The target was a DUF6197 family protein from Actinomycetes, possibly a single domain of it: MNTAEILAKAADVIEKQGWAQGSFFERPTGDDGLPDLSIDARTCPVCARGGISVAVGQLPTFGDGAYVEADAIADWEVVATAEKVFADYLAAREGWPADRTMRPDIEYWNDTSERTAEEVVAALRDCASHVRDAV

The starting binder was a 116-residue nanobody: QVQLQESGGGLVQAGGSLRLSCAASGNIFGISVYGWYRQAPGKEREFVAGITSGGTLYADSVKGRFTISRDNAKNTVYLQMNSLKPEDTAVYYCAAYDGSLYEIYWGQGTQVTVSS

The two are predicted to dock like this:
């Protein structure tokens, strides 16, 4: 998959299985009030970054060094490229500095209290379209 | 801003062992994943092994033969390669991913040659 296809698929993932804020993904709570660890994280609600990882079949934990599972990092170059492209797209859209060390990250944008799942899906799809048109 | 220096490559007989090292320096605080890739002549670069604070990951072709490990005090990642086969012949690259900047850093590579 190329970057545009990954970003479009990430939007589809969020639209189908739900959107998360404050974490890369959100496990359902079991009857005991604890997260249900029997649930595959790839099927859970995800943030924008989690959606990019799931779009290529990876666990939605790439970039979170505490949570990366054994089969999750085989395509990390592809995921990192798509994340970088989306981060640059958001920065241009939001008027943030071009220097990545001086600007908010994707999680900051995703987790803003007024953000909606629809906005995240639309941004991923718009970024995917922008990447296609640049070719 | 991150430098990766591989060492430990060389010529070895089939069935032999080598240990690769990757010393990381610079602004390494944001690095969340270290890994090894390899590229044989005429082939695409392929994933070999990765390590995070949450565990290790291996390509199917090397499981049971290769072991990735990390010495945090030395900021060094190792690849222990046992039971080497001629098809393991490749340039081996250390890689590091900074998840806060979405940047992948690559070493210069070290040649591993396994003779029959």
């Amino acid at each position: 998959m190329n970057t545009a296809e990954i970003l479009a698929k990430a939007a589809d993932v969020i639209e189908k299985q739900g959107w998360a804020q404050g974490s890369f993904f959100e496990r359902p709570t079991g009857d005991d009030g604890l997260p249900d660890l029997s649930i595959d994280a790839r099927t859970c609600p995800v943030c924008a970054r989690g959606g990019i990882s799931v779009a290529v079949g990876q666990l939605p934990t790439f970039g979170d060094g505490a949570y990366v599972e054994a089969d999750a990092i085989a395509d990390w170059e592809v995921v990192a490229t798509a994340e970088k492209v989306f981060a640059d797209y958001l920065a241009a859209r939001e008027g943030w500095p071009a220097d990545r060390t001086m600007r908010p990250d994707i999680e900051y944008w995703n987790d803003t209290s007024e953000r909606t799942a629809e906005e995240v899906v639309a941004a991923l799809r718009d970024c995917a379209s922008h990447v296609r048109d640049a070719v | 801003q991150v430098q990766l220096q591989e060492s430990g490559g060389g010529l070895v007989q089939a069935g032999g062992s080598l240990r690769l090292s990757c010393a990381a320096s610079g602004n390494i605080f944001g690095i969340s994943v270290y890994g090894w890739y390899r590229q044989a002549p005429g082939k695409e670069r392929e994933f070999v092994a990765g390590i995070t604070s949450g565990g290790t990951l291996y390509a199917d072709s090397v499981k049971g033969r290769f072991t990735i490990s990390r010495d945090n005090a030395k900021n060094t990642v190792y690849l222990q390669m046992n039971s080497l086969k001629p098809e393991d012949t490749a340039v081996y690259y250390c890689a590091a991913y900074d998840g806060s900047l979405y940047e992948i850093y690559w070493g210069q590579g070290t040649q591993v040659t396994v003779s029959s």

The site was a largely helical surface with flanking loops. Target Trp76 lay against binder Val33, Tyr37, Ala95, Tyr97 and Ile104. The binder's CDR3 also reached a charged patch formed by target Arg49, Glu83 and Lys84, while CDR2 met the target loop around Gly65 and Ala70. Numbering runs sequentially along each chain and follows no antibody scheme.

All structures and binding effects described here were inferred by computation, not observed. Each step made replacements in the baseline, meaning the best binder so far.

Step 1 tried p.Tyr102Leu in CDR3. The tyrosine had packed against target Arg49, Glu83, Lys84, Ala87 and Ile106, and hydrogen-bonded to the Ile106 backbone. Our calculations indicated that the replacement disfavored complex formation. The variant could not be placed reliably on the target, perhaps because leucine lacks both the broad ring and the hydroxyl.

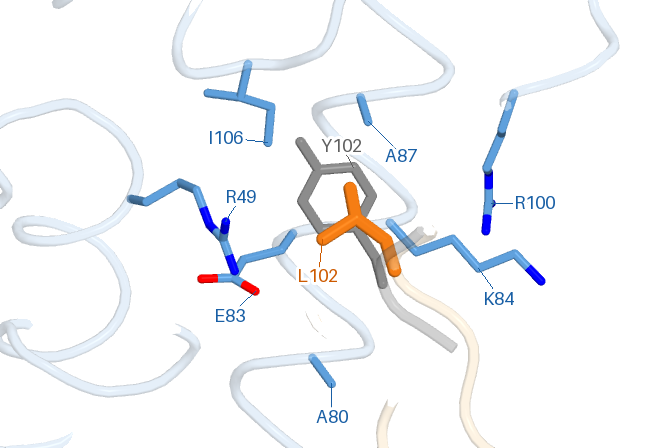
The p.Tyr102Leu replacement is shown near target Arg49, Glu83, Lys84 and Ile106, with the old side chain gray, the new one orange and target residues blue. Each close-up shows one of several predicted models, with close polar atoms joined by dashes; the text goes by what most predictions agree on, which may be fewer bonds.

Step 2 tested p.Tyr97Leu, also in CDR3. This tyrosine had rested on target Phe62, Trp76 and Ala80 and hydrogen-bonded to Arg49 and Glu83. Predicted affinity went down, and no dependable binding geometry emerged. A position between aromatic and charged neighbors probably suits tyrosine, which can engage both kinds.

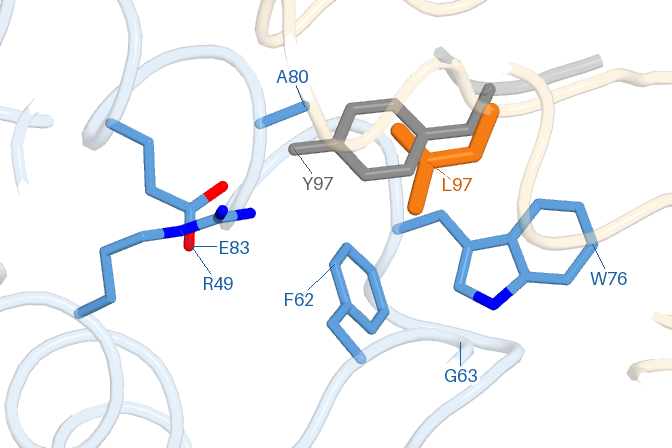
Position 97 is shown with p.Tyr97Leu among target Arg49, Phe62, Trp76 and Glu83.

Step 3 combined p.Leu57Gly in CDR2 with p.Ser100Asp and p.Leu101Arg in CDR3. Leu57 had packed on target Ala70 and Leu101 on target Arg100 and Thr101, while Ser100 had no lasting contact. Together they were expected to make binding much tighter, and the variant became the baseline.

Gly57 only grazed target Ile73, Arg101 only grazed target Thr101, and Asp100 made no stable contact. However, the binder had shifted. Its framework Tyr37 gained hydrogen bonds to target Asp75 and the Glu77 backbone and packed on Glu77. Binder Glu103 lost its salt bridge to target Lys84, and binder Ile104 left target Glu77. The benefit may have come from this reseating, though no single replacement could be credited.

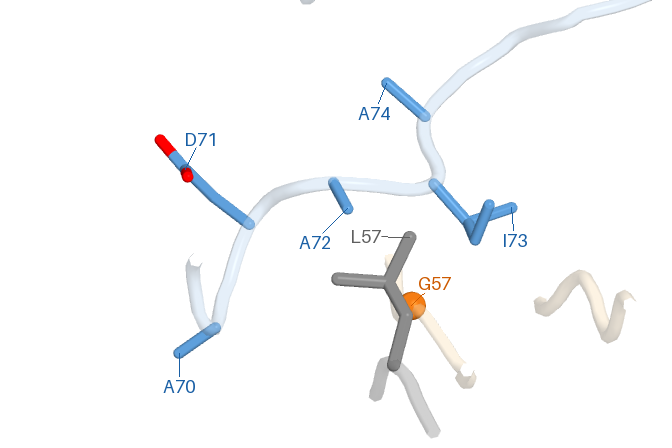
The p.Leu57Gly replacement is shown beside target Ala70 through Ala74.

Step 4 joined p.Gly54Ile in CDR2 to p.Arg101Asn and p.Tyr102Glu. Gly54 had no persistent contact and Arg101 brushed target Thr101. Tyr102 retained its earlier partners and now also packed on target Asp105 and hydrogen-bonded to Glu107. The variant was predicted to bind far more weakly than the baseline, and its position on the target was uncertain. Trading a ring for a negative charge near target Glu83 and Asp105 was a plausible cause, but the effects could not be separated.

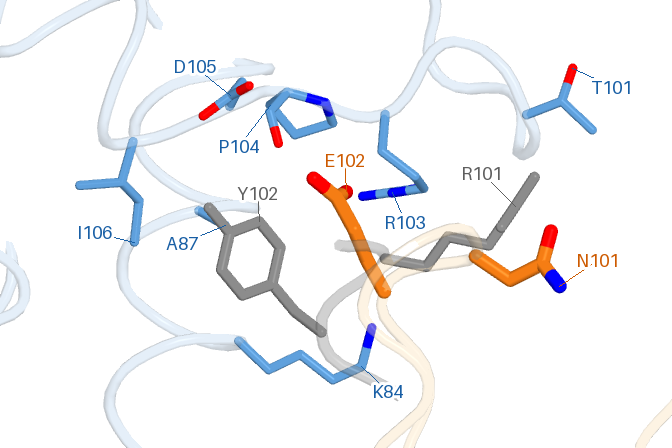
The p.Tyr102Glu and p.Arg101Asn replacements are laid onto the earlier design's pose near target Lys84, Thr101, Asp105 and Ile106.

Step 5 brought together p.Val33Trp in CDR1, p.Gly57Val and p.Tyr102Glu. Val33 had packed on target Phe62 and Trp76, Gly57 skimmed target Ile73, and Tyr102 lay in the charged patch. The calculations indicated that this set strongly disfavored complex formation. No trustworthy pose resulted. Crowding at positions 33 or 57 could have compounded the loss of the tyrosine.

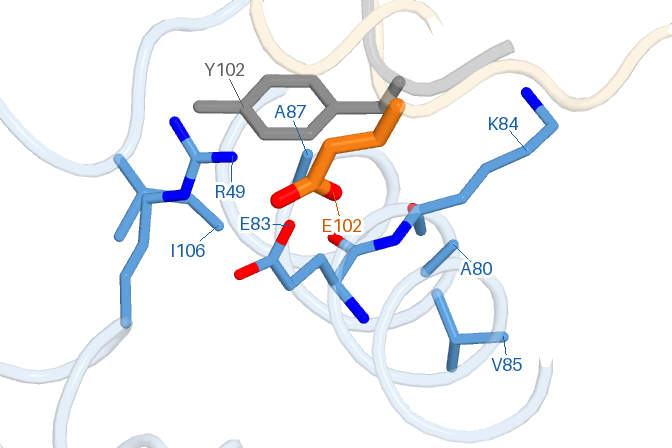
The p.Tyr102Glu replacement is superimposed on the earlier design's pose beside target Arg49, Glu83, Lys84 and Ile106.

Step 6 made p.Gly35Ser in CDR1, where the glycine had lightly touched target Trp76. Computed affinity fell. The serine both packed on Trp76 and hydrogen-bonded to it, so the contacts did not explain the result. An added hydrogen bond is not automatically a gain.

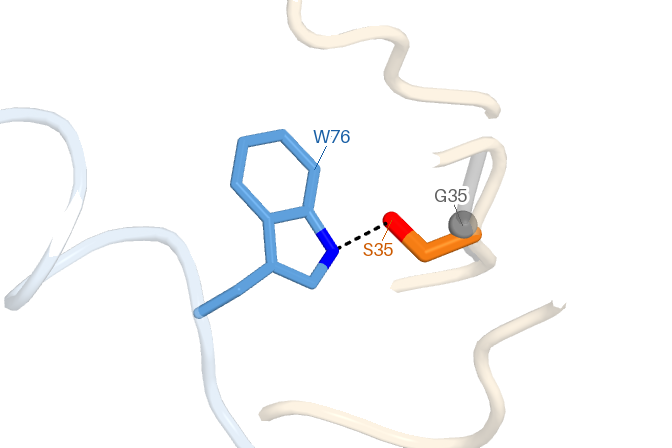
The p.Gly35Ser replacement is shown next to target Trp76.

Step 7 introduced p.Ile104Ser in CDR3, removing a side chain that packed on target Trp76 and Ala80. The replacement was expected to make binding much weaker. Serine made only glancing contact with target Trp76, Glu77 and Ala80, and binder Arg45 lost a salt bridge to Glu77. Binder Ser53 gained a hydrogen bond to the target Gly65 backbone, and binder Glu103 regained target Lys84, but these apparently could not offset the lost nonpolar packing.

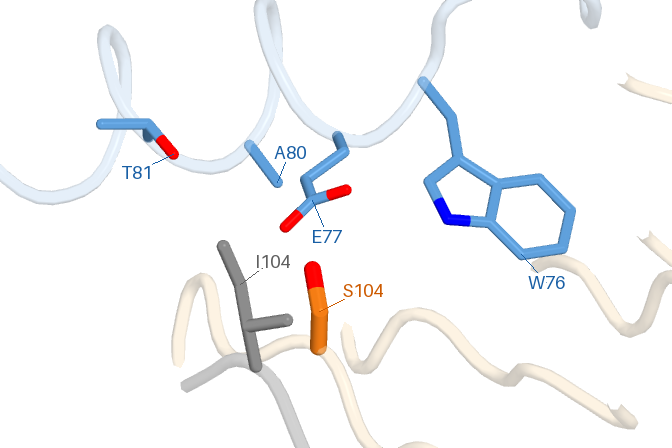
Position 104 is shown with p.Ile104Ser facing target Trp76, Glu77, Ala80 and Thr81.

Step 8 grouped p.Gly35Gln, p.Thr52Ile in CDR2 and p.Tyr102Asn. Gly35 had brushed target Trp76, Thr52 had packed on target Ile73, and Tyr102 had spanned target Arg49, Lys84 and their neighbors. The variant was predicted to bind much less well than the baseline and had no reliable placement. Positions 35 and 102 had each resisted an earlier single replacement, so either might have contributed, as might position 52.

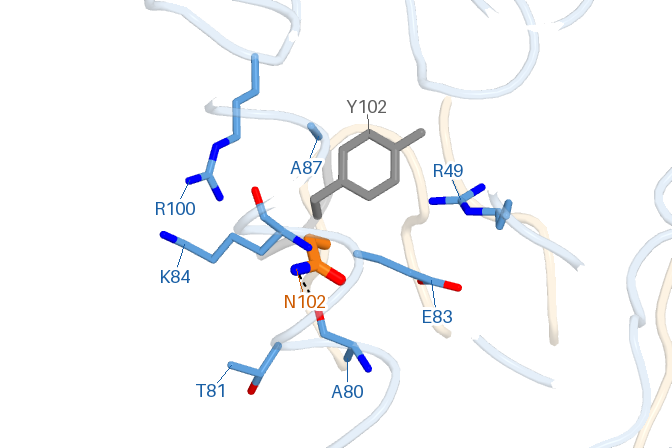
The p.Tyr102Asn replacement is shown near target Arg49, Glu83, Lys84 and Ala87.

Step 9 combined p.Tyr34Phe in CDR1, p.Thr56Met in CDR2 and p.Tyr102Leu. Tyr34 had just reached target Trp76 and Thr56 target Ile73, whereas Tyr102 had its broad set of partners. Our calculations indicated that the combination disfavored complex formation. Phe34 still grazed Trp76, and Met56 grazed target Asp71 and Ile73. Leu102 kept only its packing on target Ile106, and the salt bridge from binder Arg45 to target Glu77 disappeared. The reduced coverage at 102 was a likely contributor, consistent with step 1.

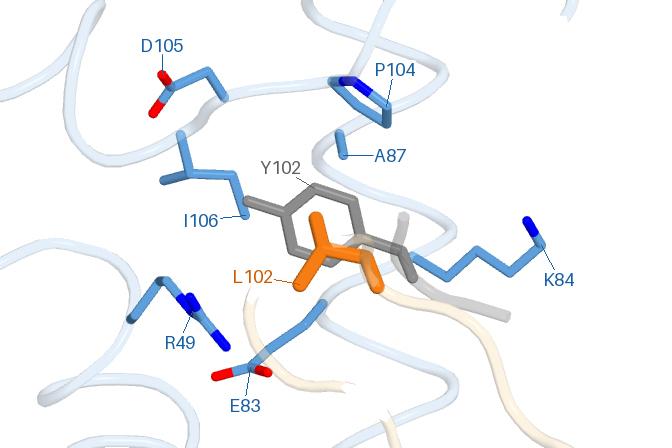
The p.Tyr102Leu replacement is shown among target Arg49, Glu83, Lys84, Asp105 and Ile106.

Step 10 tried p.Gly55Tyr in CDR2, where the glycine had made slight contact with target Ile73. Modelled affinity went up, and this variant became the baseline, keeping the step 3 replacements. The tyrosine packed against target Gly63, Val68, Ala72 and Ile73, probably covering a nonpolar surface that glycine had left open. The backbones of binder Tyr34 and Arg101 gained hydrogen bonds to target Trp76 and Arg100, respectively. The salt bridge from binder Glu103 to target Lys84 returned, while that from binder Arg45 to target Glu77 was lost.

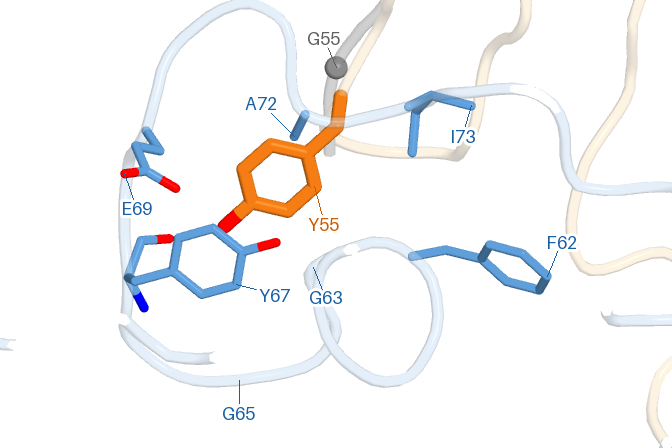
The p.Gly55Tyr replacement is shown beside target Gly63, Tyr67, Ala72 and Ile73.

Step 11 tested p.Tyr55Pro, exchanging the ring that lay on target Gly63, Val68, Ala72 and Ile73. The replacement was expected to weaken binding. Proline kept only Val68 and Ile73, and binder Tyr102 stopped packing on target Arg49. As with glycine, the residue was presumably too small to cover the patch, and proline may also have constrained the loop.

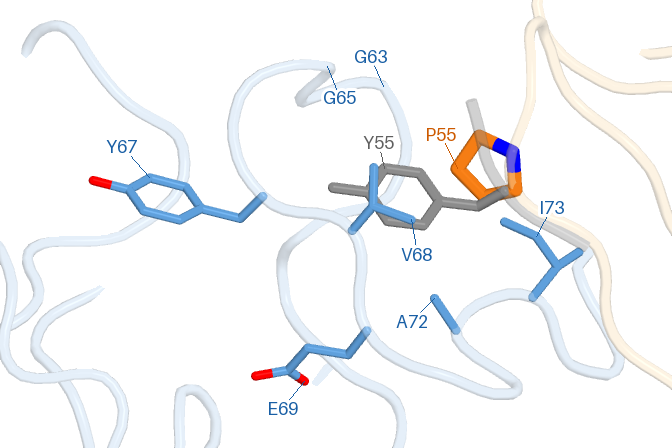
Position 55 is shown with p.Tyr55Pro near target Gly63, Val68, Ala72 and Ile73.

Step 12 made p.Gly50Ser in CDR2, at a glycine that skimmed target Ile73 and Trp76. The variant was predicted to bind more weakly than the baseline. Serine brushed target Ala74 and Trp76, but binder Tyr55 lost its packing on target Ala72, and binder Thr56 lost its backbone-to-backbone hydrogen bonds with Ala72 and Ile73. Even a small side chain may have pushed the two loops apart.

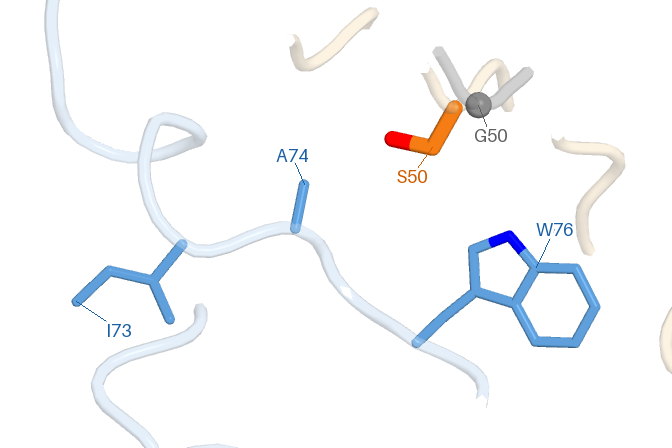
The p.Gly50Ser replacement is shown next to target Ile73, Ala74 and Trp76.

Step 13 introduced p.Gly99Ser in CDR3, where the backbone hydrogen-bonded to target Arg49. The calculations indicated a roughly neutral effect on complex formation, so the baseline stood. Serine preserved that bond, presumably because it needed no particular side chain. Binder Tyr55 gained packing on target Asp64, while binder Arg101 lost its backbone bond to target Arg100.

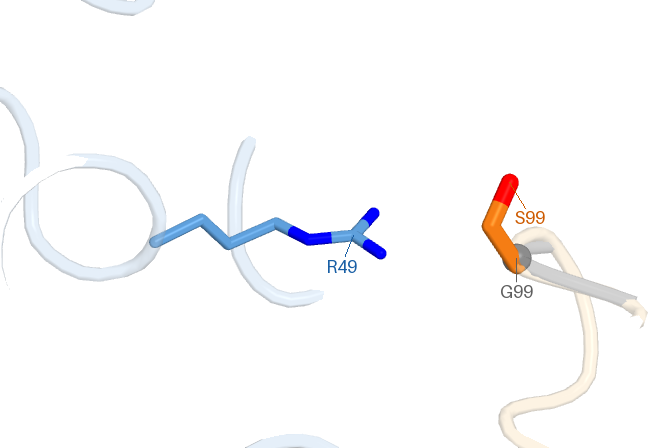
The p.Gly99Ser replacement is shown beside target Arg49.

Step 14 combined p.Gly54Val, p.Gly57Leu and p.Gly99Ser. Gly54 had no regular partner, Gly57 grazed target Asp71 and Ile73, and Gly99 bonded to target Arg49. Predicted affinity dropped sharply, and no convincing complex was modelled. Since Ser99 alone had been tolerated, suspicion fell on the added bulk in CDR2, although positions 54 and 57 could not be told apart.

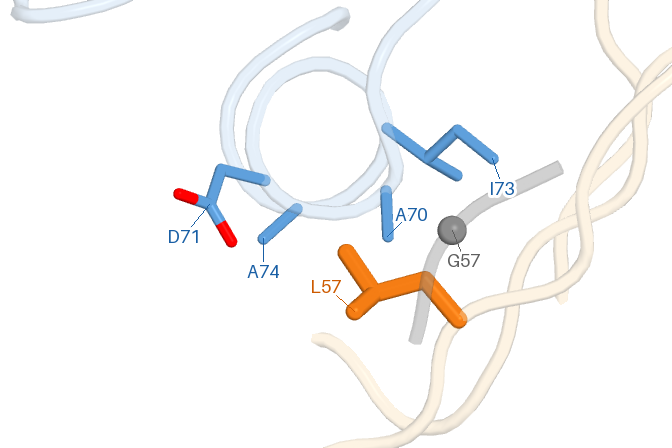
The p.Gly57Leu replacement is shown near target Ala70, Asp71, Ile73 and Ala74.

Step 15 tried p.Tyr102Thr alone. The tyrosine had packed on target Arg49, Glu83, Lys84, Ala87, Asp105 and Ile106 and bonded to the Ile106 backbone. The replacement was expected to make binding far weaker, and the binder's placement became unreliable. Threonine retains a hydroxyl but, like the other substitutes here, probably lacked the ring's reach and flat surface.

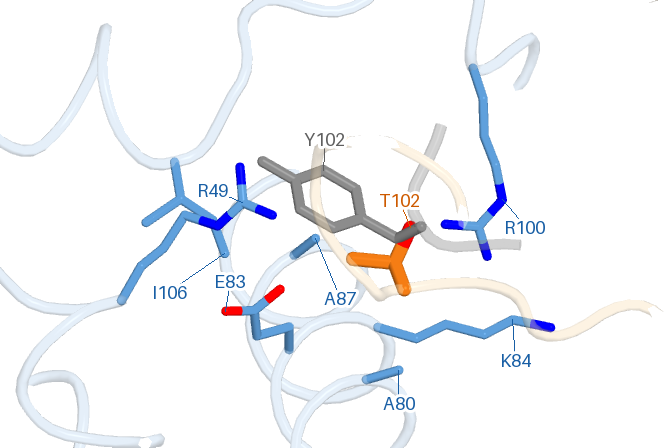
The p.Tyr102Thr replacement is laid onto the earlier design's pose among target Arg49, Glu83, Lys84 and Ile106.

Step 16 tested p.Ile104Arg, where the isoleucine had packed on target Ala80 and Thr81. The variant was predicted to bind much more weakly than the baseline, with no well-defined pose. Although target Glu77 was nearby, the results for arginine and serine both suggested that this spot preferred nonpolar packing.

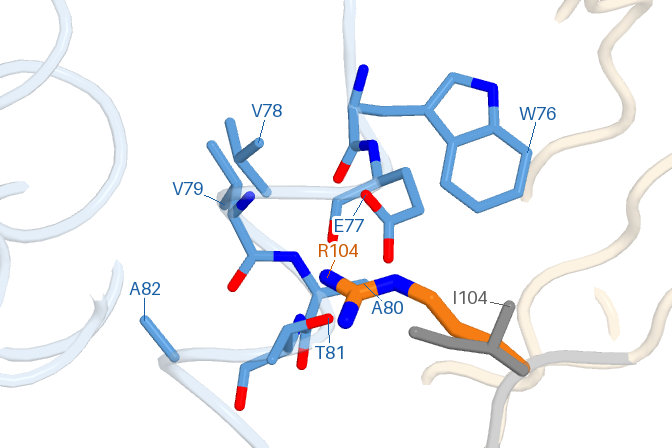
The p.Ile104Arg replacement is superimposed on the earlier design's pose near target Trp76, Glu77, Ala80 and Thr81.

The best design overall came from step 10 and carried p.Gly55Tyr, p.Leu57Gly, p.Ser100Asp and p.Leu101Arg. It was predicted to bind far better than the starting nanobody, with a confidently modelled interface.

Its sequence was: QVQLQESGGGLVQAGGSLRLSCAASGNIFGISVYGWYRQAPGKEREFVAGITSGYTGYADSVKGRFTISRDNAKNTVYLQMNSLKPEDTAVYYCAAYDGDRYEIYWGQGTQVTVSS

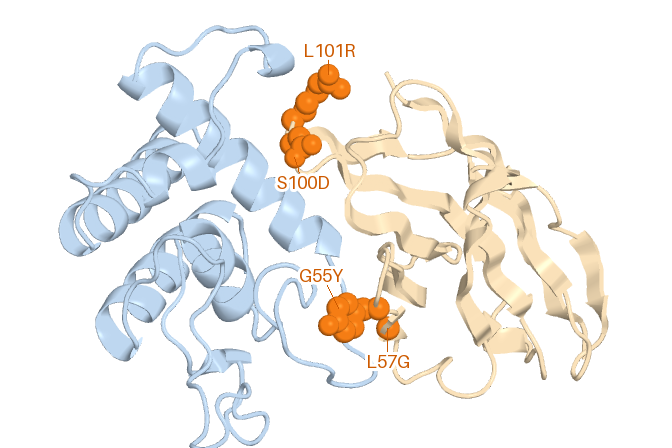
The whole final complex is shown with the target pale blue, the binder pale orange and the side chains that differ from the start as orange spheres.

The predictions favored a binder that surrounded target Trp76 with Val33, Tyr37, Ala95 and Tyr97 and placed tyrosines to either side. Binder Tyr97 linked that aromatic center to target Glu83, Tyr102 covered the patch around target Arg49, Lys84 and Ile106, and Tyr55 covered target Val68, Ala72 and Ile73. Position 104 favored nonpolar isoleucine against target Ala80 and Thr81. Salt bridges from binder Lys63 to target Asp71, and from binder Glu103 to target Lys84 and Arg100, accompanied this packing but were not tested directly.

The predictions also favored glycine at binder positions 35 and 50 and, less certainly, at 54 and 57, while position 99 tolerated serine. They argued against shrinking the tyrosines at 55, 97 and 102, putting a polar or charged residue at 104, or adding bulk where the binder's backbone approached the target closely.